Substitutions in a nanobody modeled against Stenotrophomonas Cas2

The starting design was a 125-residue nanobody that sat with all three CDR loops against two helices, and the adjoining strand and loop, of the CRISPR-associated endonuclease Cas2 from Stenotrophomonas. All structures were computed, so every effect on binding described here is a prediction and not a measurement.

Target sequence: MALFLVSYDIIEGNSYDAIIDELKRLGAVRTQRSTYFASVTTDSAPGFLQHLKKFVDPEDRLMVIKLTEKPAHTVGLKGTNAWLEEHFG

Starting nanobody: QVQLVESGGGSVQAGGSLRLSCVASGDIFRLDSMGWFRQAPGKEREGVAALFILLGRTYYADSVKGRFTVSLDNAKNTVYLQMNSLKPEDTALYYCAAKEKKPSDYLDPSDYNYWGQGTQVTVSA

The two are predicted to dock like this:
């Protein structure tokens, strides 16, 4: 399993439903309005991005970064601290 | 397009083991699922084992639970089926299959879009 931060910016008029439903299916935790932490079997950020692209429209923005150290943060959404403690200890 | 190539079939006595391999073209993380299906002569194709790739979650037919294990080697773009405690009723042509989107049923062959050529497994009494 490898750890990722996922950020999306959905163009006005396009749906959020597919990307949110897939992130939920993957057990990802929302840390900011459009930003999730995920733990998945690939260790390739480009590979994970190619999977997630199926759930957004072509004009939507999507970014994936592999986490190699505990991210620093201010206030995160509910579940942020628990996720970080689970995966970084 | 995804190409799938199976290998590892053969003949074995009951109680024996075999490991099947399925190599996928390209990056398997663009796929949602891969699975193993089998067809005995005169029977319909049935699901054996399947894998939700990004979580490593596995699904098994009741007839193979505890005996067969599906696994992923992402470095080799390969899914394996380890078959232990083989029985004559496991004799069949075994197929690897893949789907880019979530299937309705991971073990339903009608949900899968890409198929390998099949590899024969024969288990003698």
């Amino acid at each position: 399993m490898a750890l990722f931060l996922v950020s999306y910016d959905i163009i006005e008029g396009n749906s959020y439903d597919a990307i949110i439903d897939e992130l939920k299916r993957l057990g990802a935790v929302r840390t900011q309005r459009s930003t999730y932490f995920a733990s998945v079997t690939t260790d390739s950020a480009p590979g994970f991005l190619q999977h997630l692209k199926k759930f957004v429209d072509p004009e939507d923005r999507l970014m994936v970064i592999k986490l190699t150290e505990k991210p620093a943060h201010t206030v995160g959404l509910k579940g942020t601290n628990a996720w970080l403690e689970e995966h970084f200890g | 397009q995804v190409q799938l190539v199976e290998s590892g079939g053969g003949s074995v006595q009951a109680g024996g083991s075999l490991r099947l391999s399925c190599v996928a073209s390209g990056d398997i993380f663009r796929l949602d699922s891969m699975g193993w299906f089998r067809q005995a002569p005169g029977k319909e194709r049935e699901g054996v084992a399947a894998l939700f790739i990004l979580l490593g979650r596995t699904y098994y037919a009741d007839s193979v639970k505890g005996r067969f294990t599906v696994s992923l080697d992402n470095a080799k773009n390969t899914v394996y089926l380890q078959m232990n405690s083989l029985k004559p009723e496991d004799t069949a042509l075994y197929y690897c299959a893949a789907k880019e989107k979530k299937p309705s049923d991971y073990l339903d062959p009608s949900d899968y879009n890409y198929w390998g050529q099949g590899t024969q497994v024969t288990v003698s009494a």

Numbering is sequential along each chain, not by an antibody scheme. In CDR2, Phe52, Leu54 and Leu55 gathered around target Leu26, with Leu54 also reaching target Val40, Phe48 and His51. The backbones of Ile53 and Leu54 hydrogen-bonded to target Thr41, as did framework Asn74. Target Arg25 formed a salt bridge with Asp32 and a hydrogen bond with Tyr106, and lay against Phe52 and Lys102. Nanobody Phe29 rested on target Thr41 and Thr42, while Arg30 and Glu100 made backbone hydrogen bonds to target Lys54. Each trial was compared with the reference, the best design up to that point.

Trial 1. I53T+K102L was far inferior to the starting design by the score and was dropped. Ile53 had bonded to target Thr41, and Lys102 had lain along target Arg25. The variant could not be placed reliably, so neither its contacts nor the responsible substitution could be identified.

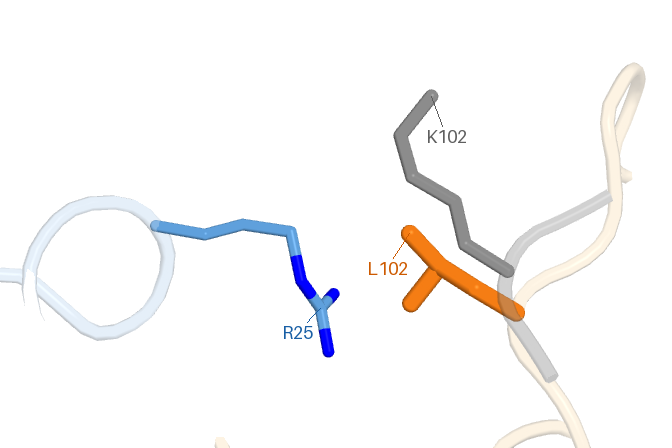
K102L beside target Arg25, with the old side chain gray, the new one orange and target residues blue. Each close-up shows one of several predicted models, with close polar atoms joined by dashes; some don't hold up in repeat predictions, and the text doesn't count them.

Trial 2. R30S increased predicted affinity and became the reference. This CDR1 position kept its backbone hydrogen bond to target Lys54, so the contacts did not explain the gain. Removing a long, positive side chain near a lysine may have eased repulsion.

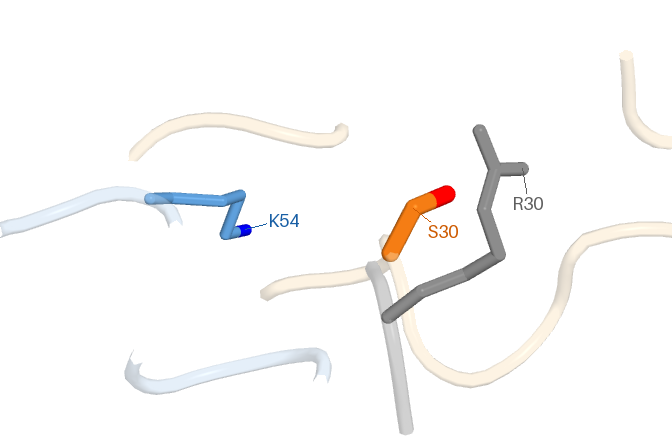
R30S with target Lys54.

Trial 3. With I53N+L55D, predicted binding was much weaker, and the reference stood. No dependable pose emerged. Leu55 had covered target Leu26, a nonpolar surface that would poorly compensate an aspartate for lost water, although the asparagine at 53 may also have contributed.

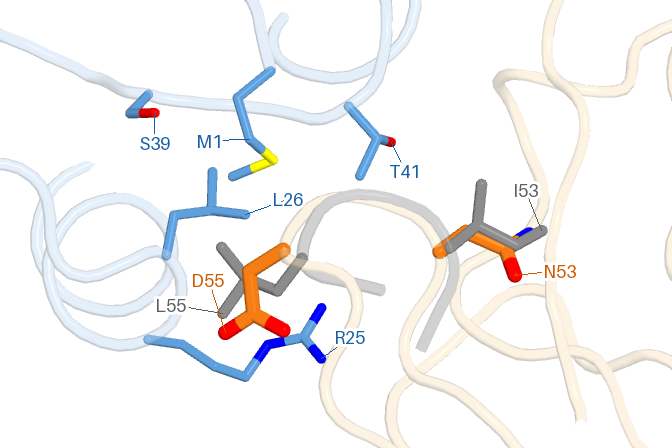
L55D and I53N with target Met1, Arg25, Leu26, Ser39 and Thr41.

Trial 4. L54Y+E100F was superior by the score, and both substitutions were carried forward. Tyr54 retained the backbone-to-backbone bond with target Thr41 and the packing against Thr42, Phe48 and His51, but gave up leucine's contacts with Leu26 and Val40. Phe100, in CDR3, preserved the backbone bond to target Lys54. Elsewhere, Ser30 gained a hydrogen bond to target Gln50, and Lys102 came near the like charge of target Arg25. A broad ring may suit the aromatic Phe48 and His51, but the gain could not be assigned to either substitution.

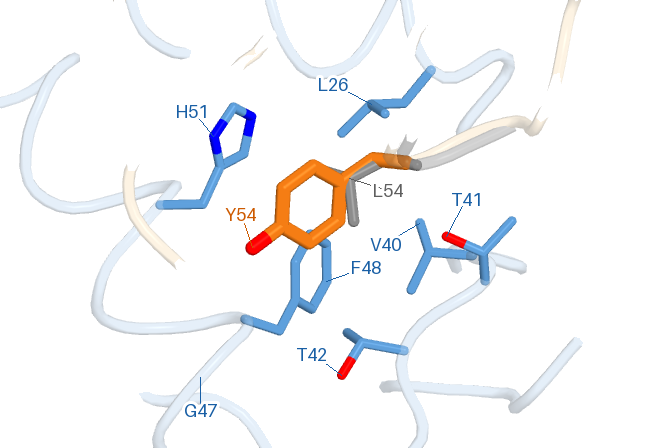
L54Y with target Leu26, Val40, Thr41, Thr42, Phe48 and His51.

Trial 5. Predicted affinity decreased sharply with F29H+I53Q, which was discarded. In the reference, Phe29 now lay over target Ser44, Gly47 and Gln50; histidine reached only the last two. Gln53 kept the backbone bond to target Thr41. The contact changes were modest for so large a decline, and either polar replacement could have been responsible.

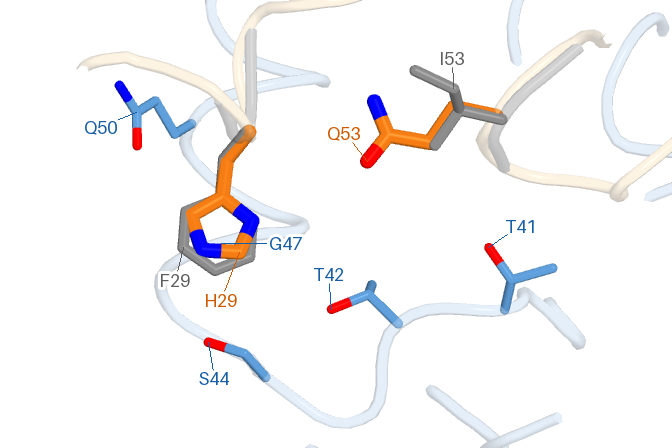
F29H and I53Q with target Thr41, Thr42, Ser44, Gly47 and Gln50.

Trial 6. F29N alone weakened predicted binding and was not kept. Asn29 touched only target Gly47. Ser30 lost its bond to target Gln50, and Lys102 no longer had its charge close to target Arg25. Glycine leaves a flat patch on a helix, which a phenyl ring probably covered better than a small amide could.

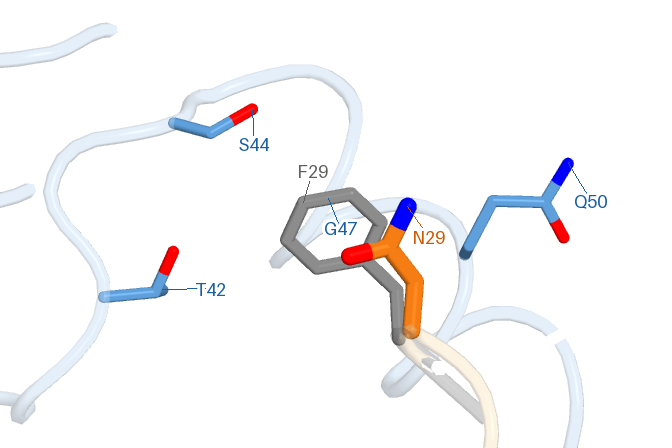
F29N with target Thr42, Ser44, Gly47 and Gln50.

Trial 7. K99A+K102R gave stronger predicted binding and replaced the reference. Neither lysine nor alanine at 99 engaged the target consistently. Arg102, like the lysine before it, lay against target Arg25 despite their shared charge, and Phe100 newly packed against target Lys54. Arginines can stack through their flat guanidinium groups, and Ala99 may have let CDR3 settle differently, but these possibilities were not separated.

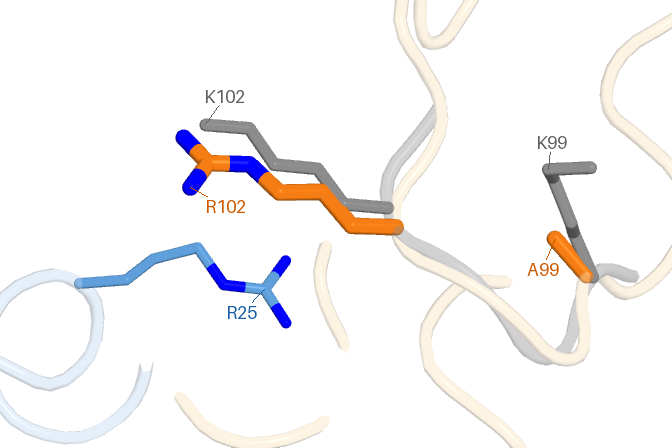
K102R and K99A with target Arg25.

Trial 8. I53L+N113D left predicted affinity essentially unchanged, and the reference was retained. Leu53 made the same backbone bond to target Thr41 as isoleucine, consistent with a conservative exchange of nonpolar side chains. Position 113 in CDR3 had no lasting contact with the target in either form.

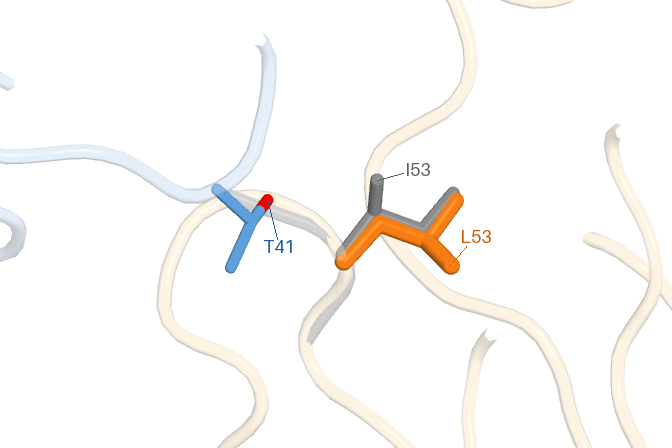
I53L with target Thr41.

Trial 9. Y106I was far inferior by the score and was set aside. Tyr106 had hydrogen-bonded to target Arg25, which an isoleucine side chain cannot do, and the variant had no well-defined pose. This single substitution showed that the model depended on the tyrosine, perhaps for its ring as well as its hydroxyl.

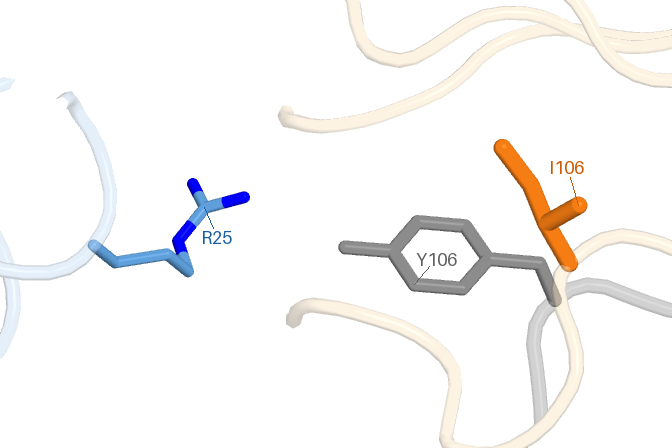
Y106I with target Arg25.

Trial 10. F52L+L55V greatly decreased predicted affinity and was rejected. Phe52 had spanned target Arg25 and Leu26, with Leu55 also against Leu26; the variant's position was uncertain. Both replacements were nonpolar but smaller, suggesting that this patch needed bulk or a particular shape in at least one of the two positions.

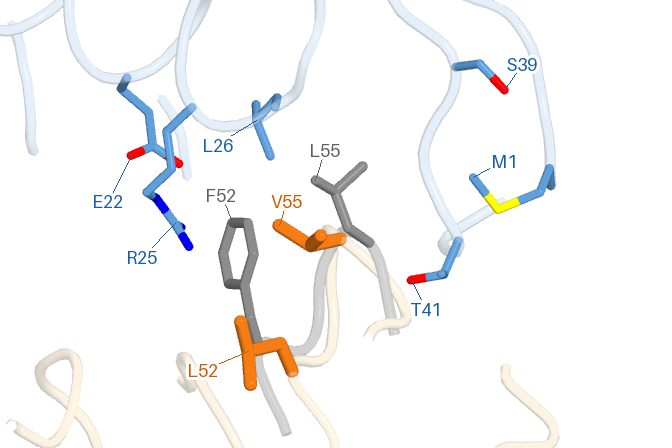
L55V and F52L with target Met1, Glu22, Arg25, Leu26, Ser39 and Thr41.

Trial 11. For F29Q+Y54S, predicted binding was far weaker, leaving the reference in place. The pair removed the ring over target Ser44, Gly47 and Gln50 and the ring against target Thr42, Phe48 and His51. No reliable complex was obtained, plausibly because the polar replacements buried too little surface.

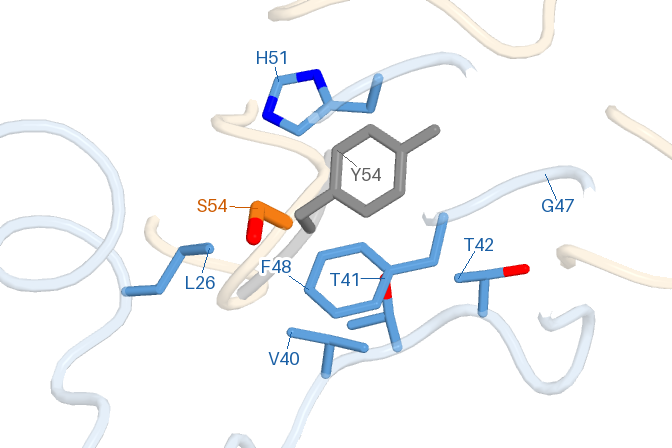
Y54S, laid onto the reference pose, with target Leu26, Val40, Thr41, Thr42, Phe48 and His51.

Trial 12. F29Q+S30Y scored as markedly inferior and was not adopted. Gln29 retained only target Gly47 from the phenylalanine's footprint. Tyr30 kept the backbone bond to target Lys54 and both hydrogen-bonded to and leaned on target Gln50. These contacts may have failed to offset the loss of Phe29, or the bulky tyrosine may have carried its own cost.

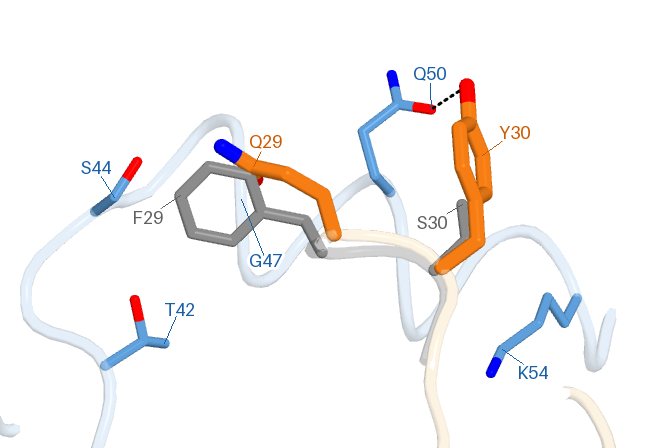
F29Q and S30Y with target Thr42, Ser44, Gly47, Gln50 and Lys54.

Trial 13. Predicted affinity decreased steeply with D32Q+Y54N, and the reference was kept. The modeling did not settle on a pose. Neutral glutamine would relieve the proximity of Asp32 to negative target Glu22 but forfeit the salt bridge with target Arg25. Asn54 would lack the ring that met target Phe48 and His51. Either loss could explain the result.

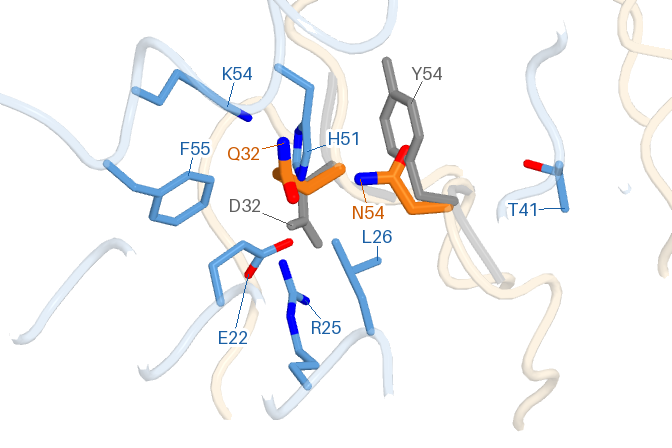
Y54N and D32Q, laid onto the reference pose, with target Glu22, Arg25, Leu26, Thr41, His51 and Lys54.

Trial 14. R57K made no appreciable difference to predicted binding and was not carried forward. Arg57 in CDR2 had only grazed target Arg25, and lysine made no persistent contact. The exchange conserved charge at an apparently peripheral site.

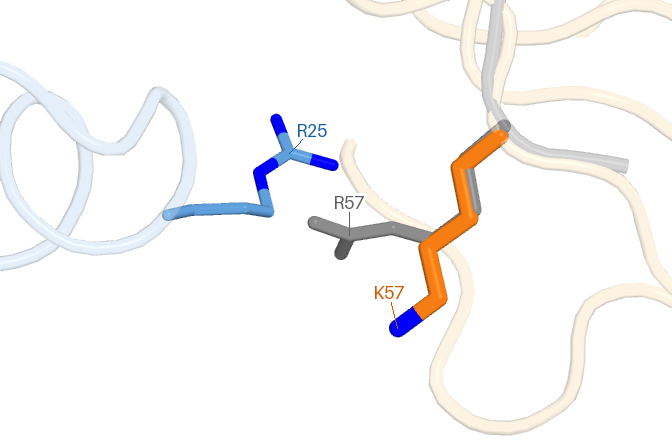
R57K with target Arg25.

Trial 15. L31Y+Y54S produced much weaker predicted binding and was discarded. Leu31 in CDR1 had made only marginal contact with target His51 and Lys54, whereas Tyr54 had been seated against target Thr42, Phe48 and His51. As in the other trials with a small polar residue at 54, the pose became unreliable, though a contribution from Tyr31 could not be excluded.

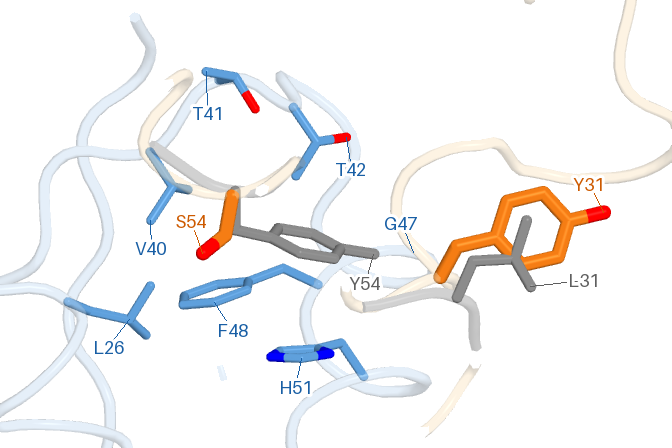
Y54S and L31Y, laid onto the reference pose, with target Leu26, Val40, Thr41, Thr42, Phe48 and His51.

Trial 16. By the score, L31T+Y106D was far inferior, and the reference remained. The variant lacked a credible placement. Aspartate might in principle pair with target Arg25, but it is much shorter than the tyrosine that had bonded there. The result agreed with trial 9, while the effect of Thr31 stayed unresolved.

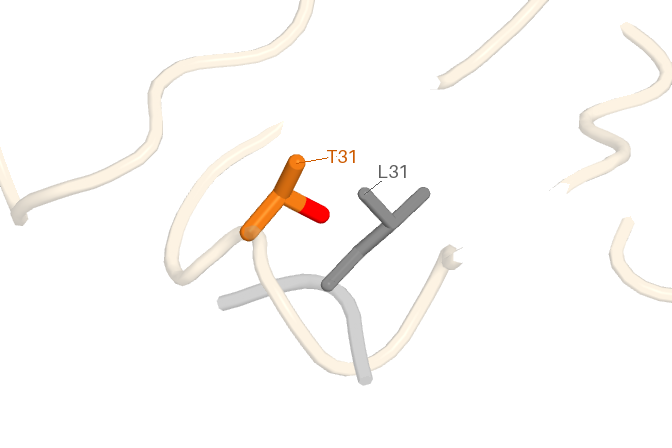
L31T, with no target residue close enough to be drawn.

Trial 17. With S110G, predicted affinity was about the same, so the serine was retained. Neither residue at this CDR3 position contacted the target consistently, and any added flexibility had no evident effect.

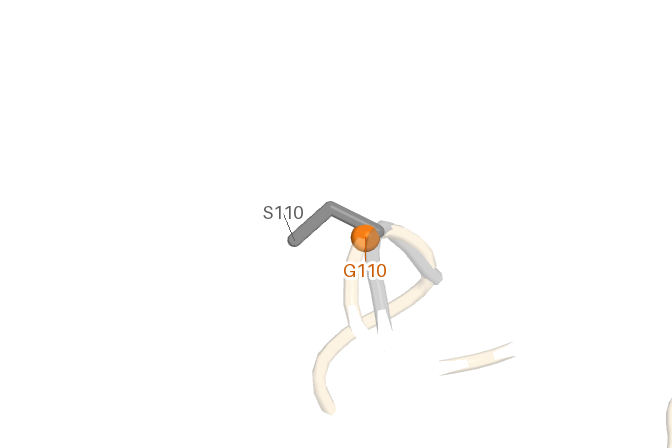
S110G, with no target residue near enough to be shown.

Trial 18. Y54F+R102Y decreased predicted affinity substantially and was dropped. Phe54 reproduced the tyrosine's contacts with target Thr41, Thr42, Phe48 and His51. Tyr102 still lay against target Arg25, now without a like charge. The contacts did not account for the decline, which could have come from losing the hydroxyl at 54, the arginine at 102, or both.

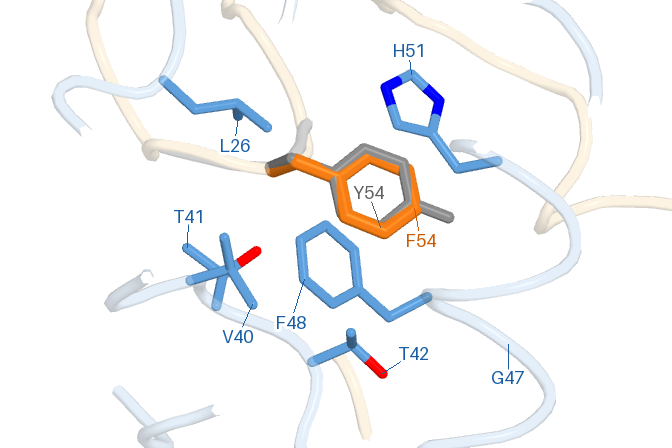
Y54F with target Leu26, Val40, Thr41, Thr42, Phe48 and His51.

The best design overall came from trial 7 and carried R30S+L54Y+K99A+E100F+K102R. Its predicted binding was far stronger than that of the starting design, and its modeled interface was of moderate confidence.

Final nanobody: QVQLVESGGGSVQAGGSLRLSCVASGDIFSLDSMGWFRQAPGKEREGVAALFIYLGRTYYADSVKGRFTVSLDNAKNTVYLQMNSLKPEDTALYYCAAAFKRPSDYLDPSDYNYWGQGTQVTVSA

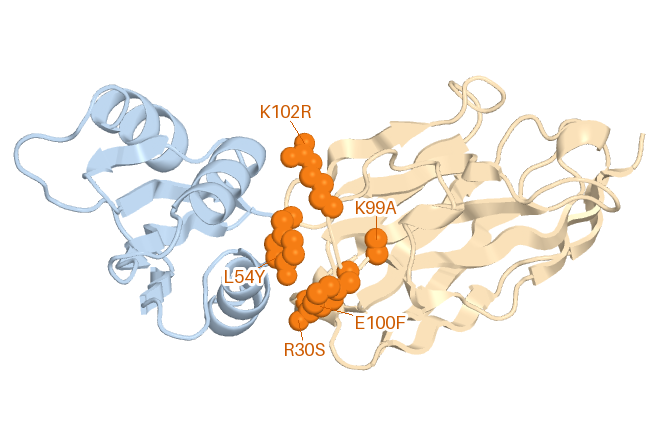
The final complex, with the target pale blue, the nanobody pale orange and side chains that differ from the start as orange spheres.

The predictions favored a binder that covered the target's helices with large side chains while hydrogen-bonding to target Thr41 through Asn74 and the backbone at 53 and 54. Single substitutions supported Phe29 over target Gly47, Tyr106 bonded to target Arg25, and a small serine in place of arginine at 30. Paired substitutions pointed less directly to Tyr54 against target Phe48 and His51, bulky nonpolar Phe52 and Leu55 over target Leu26, an aliphatic residue at 53, and Phe100 against target Lys54 with alanine at 99. Around target Arg25, the preferred arrangement also included an acidic Asp32 and, despite its charge, Arg102. Mild changes at 57, 110 and 113 mattered little. The predictions argued against polar replacements for Phe29, small polar residues at 54, smaller or charged residues over target Leu26, and removal of Tyr106.